The target is a response regulator receiver from Chitinophagaceae, possibly a single domain of a larger protein.

Target sequence: MTKKILLAEDDYDDQEFFYNVLTARTDAAILHAVENGEEVIQFLNDTTTLPDVIILDQNMPKQNGLQTLCLLKGNDRYAHIPVVIYSTYTNELLEAQCSSLGALMTAVKPVDKKGYNDMIDQILAGISSFSTH

The starting design is a 78-residue helical minibinder: DEEEDKKLLRRLSEIQRELRKLLERAEENKELRRELEELLVIVREIKEEVKRRLRREERERRFRRYRFRRGHRKDRER

Predicted starting complex, target first:
């Protein structure tokens, strides 16, 4: 079954690269992509199909990944959707903040096809472990 | 300025794409792969800083235009 990803990524090159990596897979696809955290919330409010996972760039305009994670987990309608925060750099503080707010995982933003595929594999495995809804 | 930052962003995107092509061709050369990965991280960092600058400049320009256009709305209603 193909898992539906909502991707929040403001860099067009990284967004396109992610799409291209997914074209070779049958187990995951991007449901929709947005450029900031405000658009994440807007999409979820307007959509008839909720994503299976939300992937958030920590560094994005208007509403960053942590802020968006907080809002998602504070909303009963969306709190159960697994959320991944990815960032060019991670550190113990960011990882602790993401974990405290209920993120599925924090990842270093991959730079190549292998890295993206490894991250996607980890995300899908994590969804299967947490899925009760 | 904004125009120079937009040109810089386009050039950084070109470099990023070329580095990714090289990384795919590096096969199992671990030292080369590590170096290319480091370069890709640096390029991404610079792109992020340039984008932050552009967004600040766009917000300032939009705010000034909004205030300026409100001052001119009366002329258009005639």

The site on the target includes an acidic cluster (Glu9, Asp10, Asp11, Asp13, Asp14 and Asp57), a loop running from Asn59 to Lys62, and Thr88. It also takes in Phe17 and the stretch from Lys109 to Lys113, where nonpolar Val111 sits beside Asp112.

None of these binders has been made or tested, so all structures and binding effects are computed predictions. Each variant applies swaps to the template, meaning the best design so far. Residues below belong to the binder unless marked as the target's.

The first variant combines Ser13→Arg, Arg17→Phe, Arg33→Asp and Arg55→Gln, and is a far poorer predicted binder. The replaced arginines give up their salt bridges to target Asp13, Asp112 and Asp10, respectively, while the new Arg13 only rests against target Asp13. Stripping positive charge from a face that meets so many carboxylates is the likely cost.

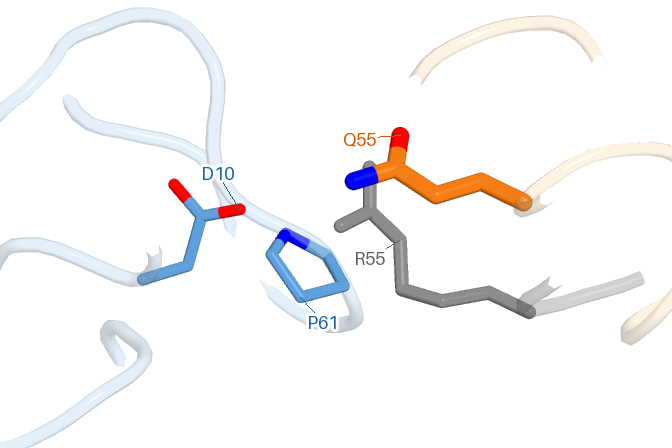
Arg55→Gln beside target Asp10 and Pro61, with the old side chain gray, the new one orange and target residues blue. In every panel, a dashed line is a polar contact in that particular model; the text goes by what most predictions agree on, which may be fewer bonds.

Arg44→Leu, Glu45→His, Glu48→Asp and Arg55→His, all on helix 2, make a better predicted binder, which becomes the template. Leu44 trades polar contacts, including a salt bridge to target Asp14, for packing against target Val111. His45 hydrogen-bonds to the backbone of target Thr88, the shorter Asp48 engages target Asn59, and His55 lies along target Asn59 to Pro61 while hydrogen-bonding to target Asp10. A closer fit to the loops may explain the gain, though no swap is isolated.

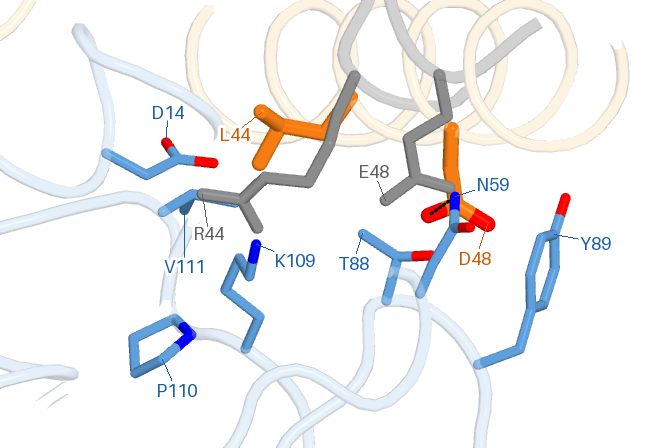
Arg44→Leu and Glu48→Asp among target Asp14, Asn59, Thr88 and Val111.

With Lys51→Arg and Glu58→Asn, predicted binding is essentially unchanged, and the template stays. Arg51 bridges to target Glu9, Asp10 and Asp57 where lysine bridged to target Asp11, but Arg33 loses its pairing with target Asp112, perhaps offsetting this. Position 58 makes no lasting contact either way.

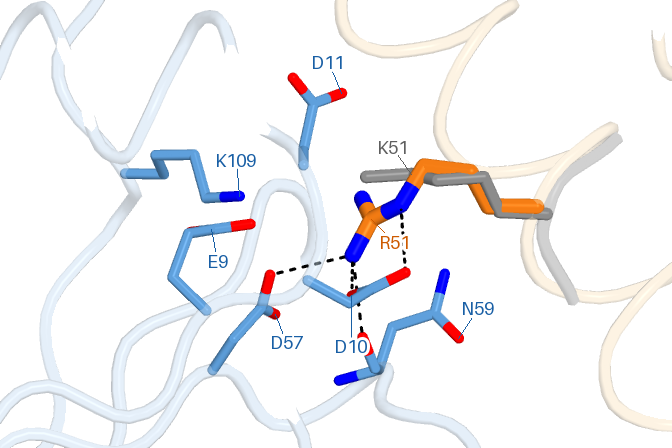
Lys51→Arg with target Glu9, Asp10, Asp11 and Asp57.

Pairing Lys47→Gln with Arg59→Ala gives a much poorer predicted binder that cannot be placed reliably on the target. Arg59 has no stable partner in the template, whereas Lys47 bridges from helix 2 to target Asp11 and Asp13, so neutralizing the lysine is the likelier cause.

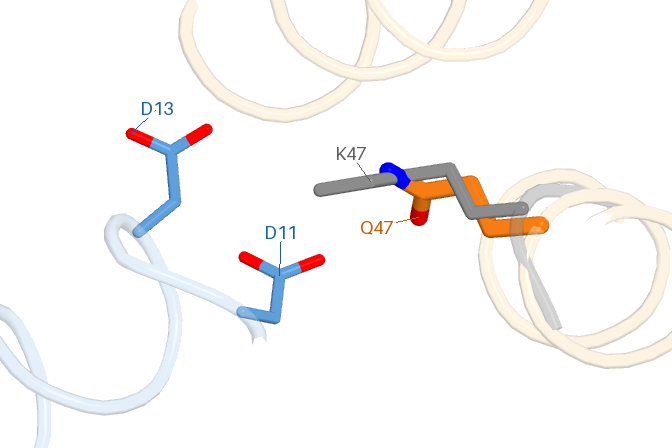
Lys47→Gln near target Asp11 and Asp13.

A variant carrying Gln16→Lys, Glu24→Asp, Glu37→Asn and Lys47→Tyr is a poorer predicted binder. Lys16 gains salt bridges to target Asp11 and Asp14, Asp24 keeps the pairing with target Lys113, and Asn37 hydrogen-bonds to target Asp112. Tyr47, however, replaces salt bridges with a hydrogen bond and packing at target Asp11, which may outweigh those gains.

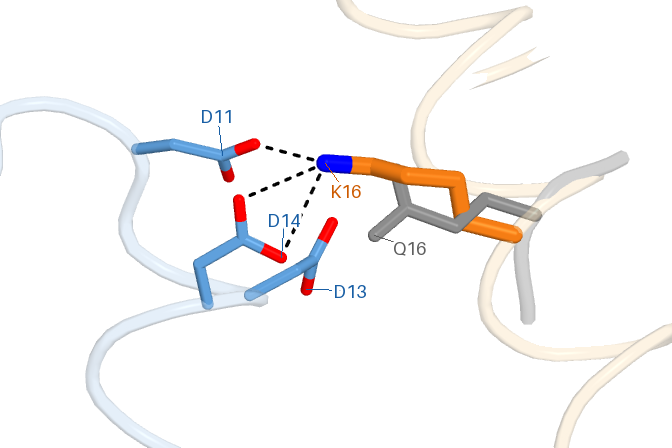
Gln16→Lys facing target Asp11, Asp13 and Asp14.

Asp48→Gln and Lys51→Asn yield a far poorer predicted binder, with no dependable model of the complex. In the template, Asp48 hydrogen-bonds to target Asn59 and Thr88, and Lys51 pairs with target Asp11. Extra length at 48 or lost charge at 51 could be responsible.

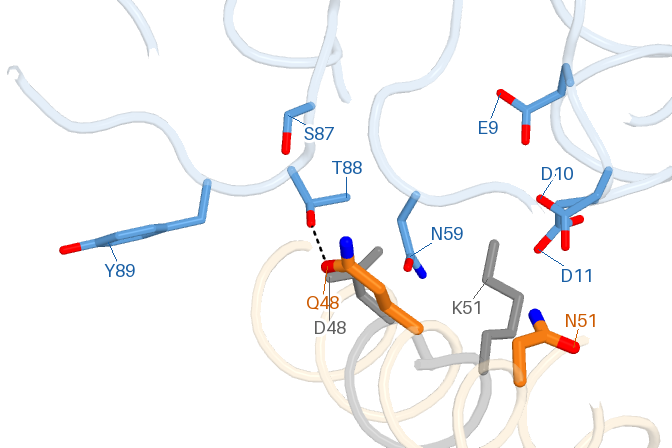
Asp48→Gln and Lys51→Asn with target Asp11, Asn59 and Thr88.

Leu23→Arg with Lys47→His also makes a much poorer predicted binder, and its placement is uncertain. The swaps remove a leucine lying against target Asp112 and the lysine bridging target Asp11 and Asp13. Histidine, shorter and mostly uncharged, is probably a weak substitute for that lysine.

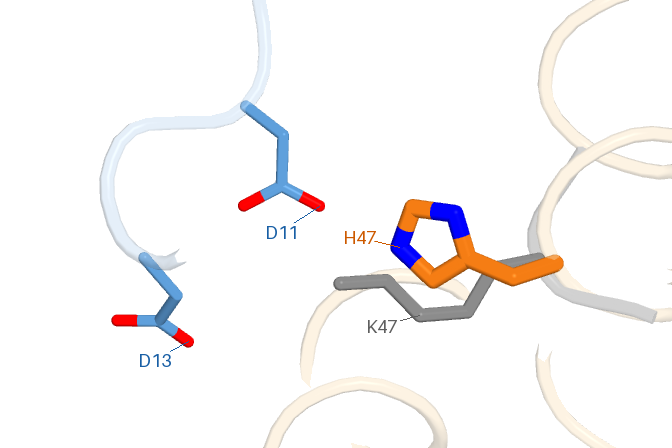
Lys47→His beside target Asp11 and Asp13.

Next come Arg17→Leu and Leu44→Phe, and the result is a poorer predicted binder. On helix 1, Leu17 loses the salt bridge to target Asp13. Phe44 touches target Thr88 as well as Val111, but Asp48 loses a backbone hydrogen bond with target Asn59, so the bulkier ring may disturb the nearby fit.

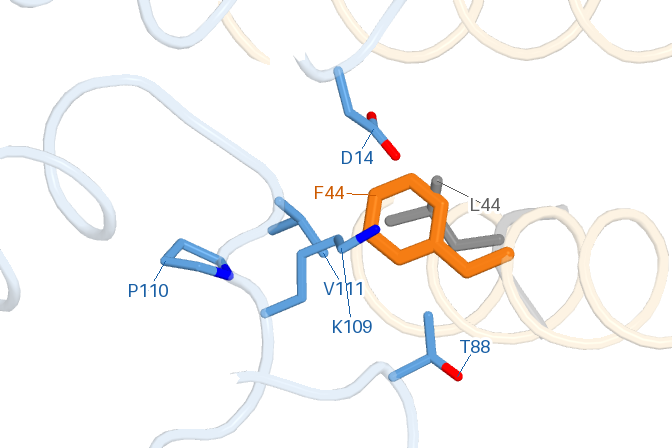
Leu44→Phe among target Thr88, Lys109 and Val111.

Gln16→Met and Glu37→Arg produce a better predicted binder, and both swaps enter the template. Glu37 on helix 2 sat near the like charge of target Asp112, and arginine turns that repulsion into a salt bridge, taking over from Arg33. This plausibly drives the gain, since Met16 gives up a hydrogen bond to target Asp14 and finds no regular partner. Elsewhere, Val41 now meets target Val111, and Lys47 pairs with target Asp11 and Asp14.

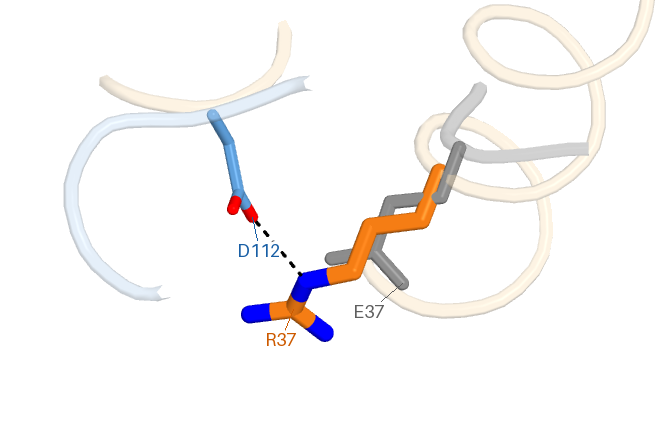
Glu37→Arg opposite target Asp112.

Together, Leu9→Met, Glu24→Met, Leu40→His and Arg62→Ser give a far poorer predicted binder whose position is unresolved. Residues 9 and 62 only graze the target in the template. Suspicion therefore falls on putting polar histidine against target Val111, or on losing the salt bridge from Glu24 to target Lys113.

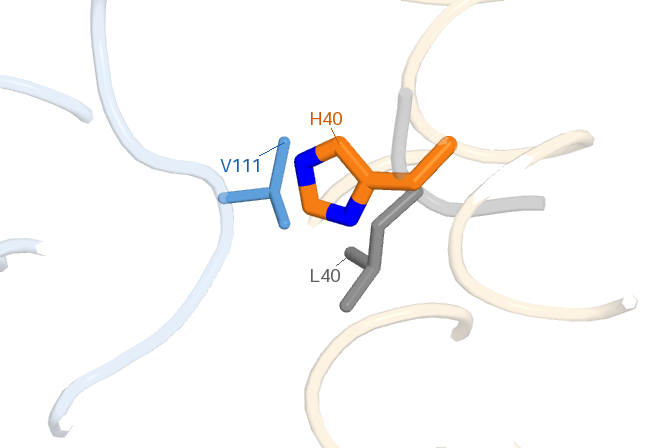
Leu40→His next to target Val111.

The variant with Arg37→Leu, Lys47→Tyr, Lys51→Arg and Arg52→Lys is a much poorer predicted binder, lacking a trustworthy bound structure. Positions 51 and 52 keep their charge, so the probable damage is at 37 and 47, which can no longer form salt bridges to target Asp112, Asp11 and Asp14.

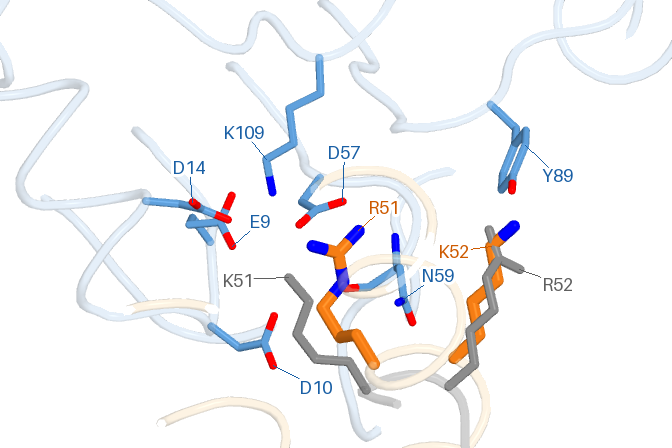
Lys51→Arg and Arg52→Lys, laid onto the template's pose, with target Glu9, Asp57, Asn59 and Tyr89.

Leu40→Ile plus Lys51→Ala leaves a far poorer predicted binder. Ile40 still packs against target Val111, but Ala51 merely brushes target Asn59, abandoning salt bridges to target Glu9, Asp11 and Asp14. The acidic cluster appears to need a long, positive side chain here.

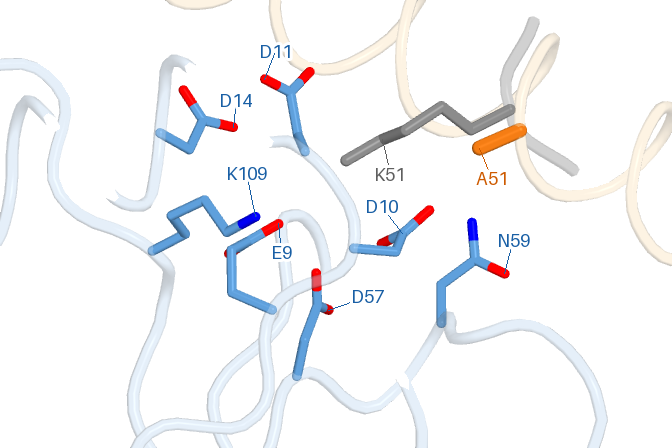
Lys51→Ala with target Glu9, Asp11, Asp14 and Asn59.

Introducing Arg17→Glu, Arg20→Tyr, Glu24→Ile and Arg37→Lys makes a much poorer predicted binder with no settled orientation. Glu17 would face target Asp13 with a like charge. Tyr20 replaces an arginine that both leans on target Phe17 and hydrogen-bonds to the backbone of target Val111, and Ile24 cannot pair with target Lys113. Any of these could contribute.

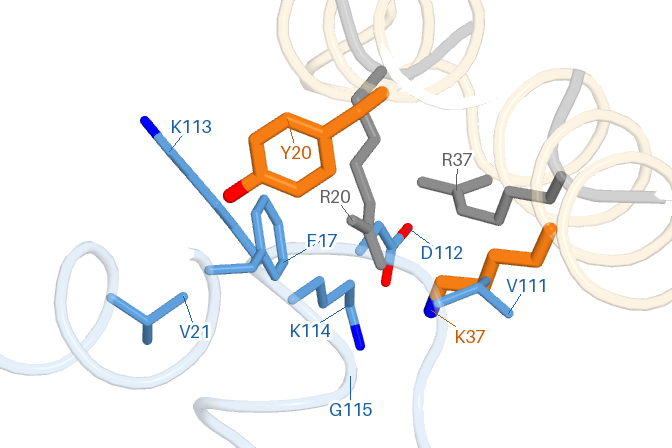
Arg20→Tyr and Arg37→Lys, laid onto the template's pose, near target Phe17, Val111 and Asp112.

With Arg20→Met, Arg37→Gln, Leu44→Glu and Arg52→Phe, the design is again a far poorer predicted binder, and its contacts cannot be read reliably. Likely costs include losing Arg20's hydrogen bond and Arg37's salt bridge, and placing a carboxylate against target Val111.

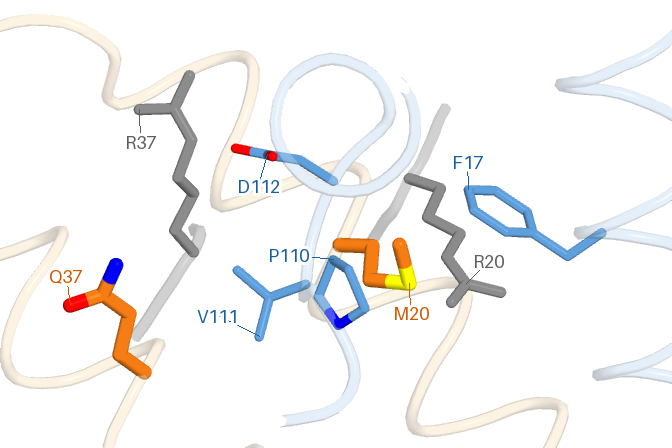
Arg20→Met and Arg37→Gln with target Phe17, Pro110, Val111 and Asp112.

Arg37→Phe and Asp48→Gln give a much poorer predicted binder, whose docking is unclear. Phenylalanine cannot form the salt bridge to target Asp112, and glutamine may be too long to copy aspartate's fit against target Asn59 and Thr88.

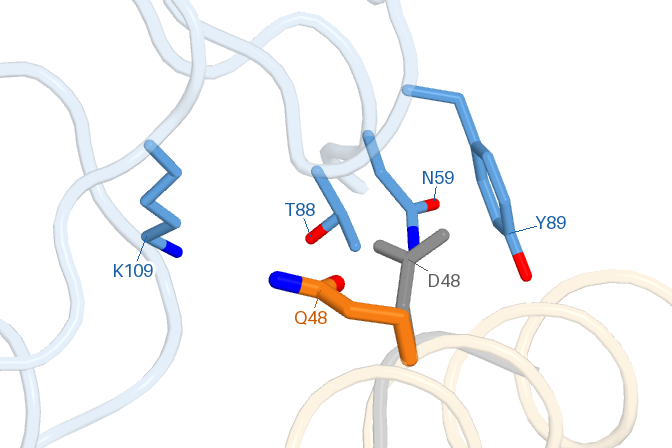
Asp48→Gln, laid onto the template's pose, beside target Asn59 and Thr88.

Combining Lys47→His with Lys51→Gly results in a far poorer predicted binder without a well-defined complex. Both lysines serve the target's acidic cluster in the template, so lost charge is the probable reason. Glycine may also loosen helix 2.

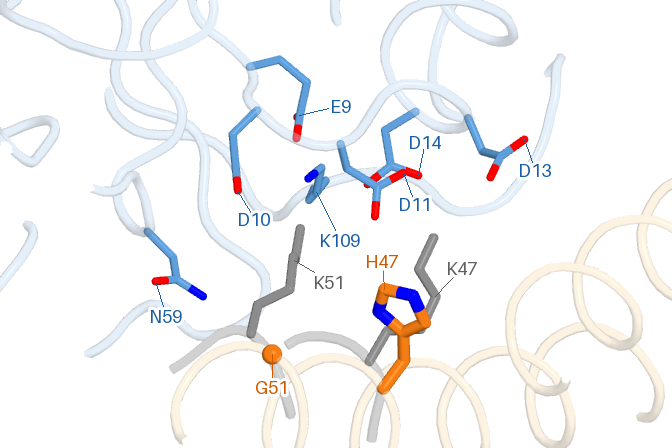
Lys51→Gly and Lys47→His, laid onto the template's pose, with target Glu9, Asp11 and Asp14.

Ser13→Asn and Lys51→Arg make a better predicted binder, and both are kept. Asn13 shifts its hydrogen bond from target Asp13 to target Asp11 while still touching the former. Arg51 bridges to target Glu9, Asp10 and Asp57 and reaches the backbone of target Asn59, as suits its broad guanidinium group. The same swap brought no clear gain alongside Glu58→Asn, so Asn13 or the newer template may matter.

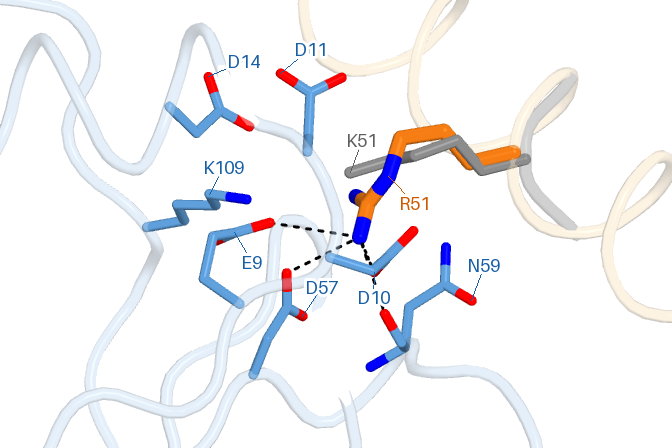
Lys51→Arg among target Glu9, Asp10, Asp57 and Asn59.

This variant is the best overall, and a far better predicted binder than the start. It carries Ser13→Asn, Gln16→Met, Glu37→Arg, Arg44→Leu, Glu45→His, Glu48→Asp, Lys51→Arg and Arg55→His.

Final sequence: DEEEDKKLLRRLNEIMRELRKLLERAEENKELRRELRELLVIVLHIKDEVRRRLHREERERRFRRYRFRRGHRKDRER

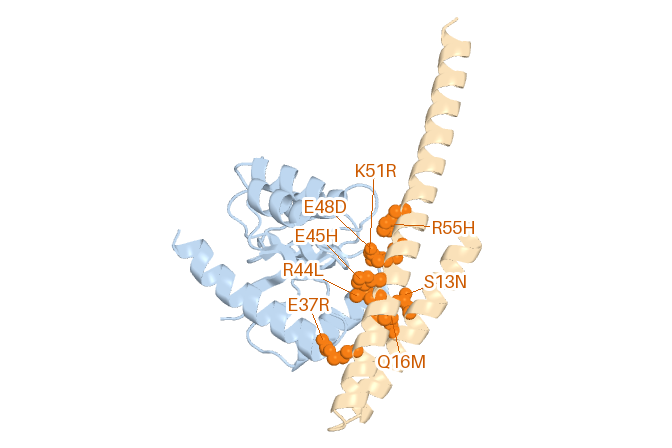
The final complex, with the target pale blue, the binder pale orange and side chains that differ from the start as orange spheres.

The predictions favor long, positive side chains opposite the target's carboxylates: Lys47 and arginine or lysine at 51 for the acidic cluster, Arg17 for target Asp13, and Arg37 for target Asp112. Around target Val111 they favor aliphatic Leu40, Val41 and Leu44, with Arg20 reaching its backbone. Along the target's Asn59 and Thr88 loops, they prefer the compact hydrogen-bonding side chains His45, Asp48 and His55.

Because the swaps always come in groups, each preference is an inference. The patterns argue against removing positive charge at 17, 20, 37, 47 or 51, lengthening Asp48 to glutamine, and putting polar or bulky aromatic side chains at 40 or 44.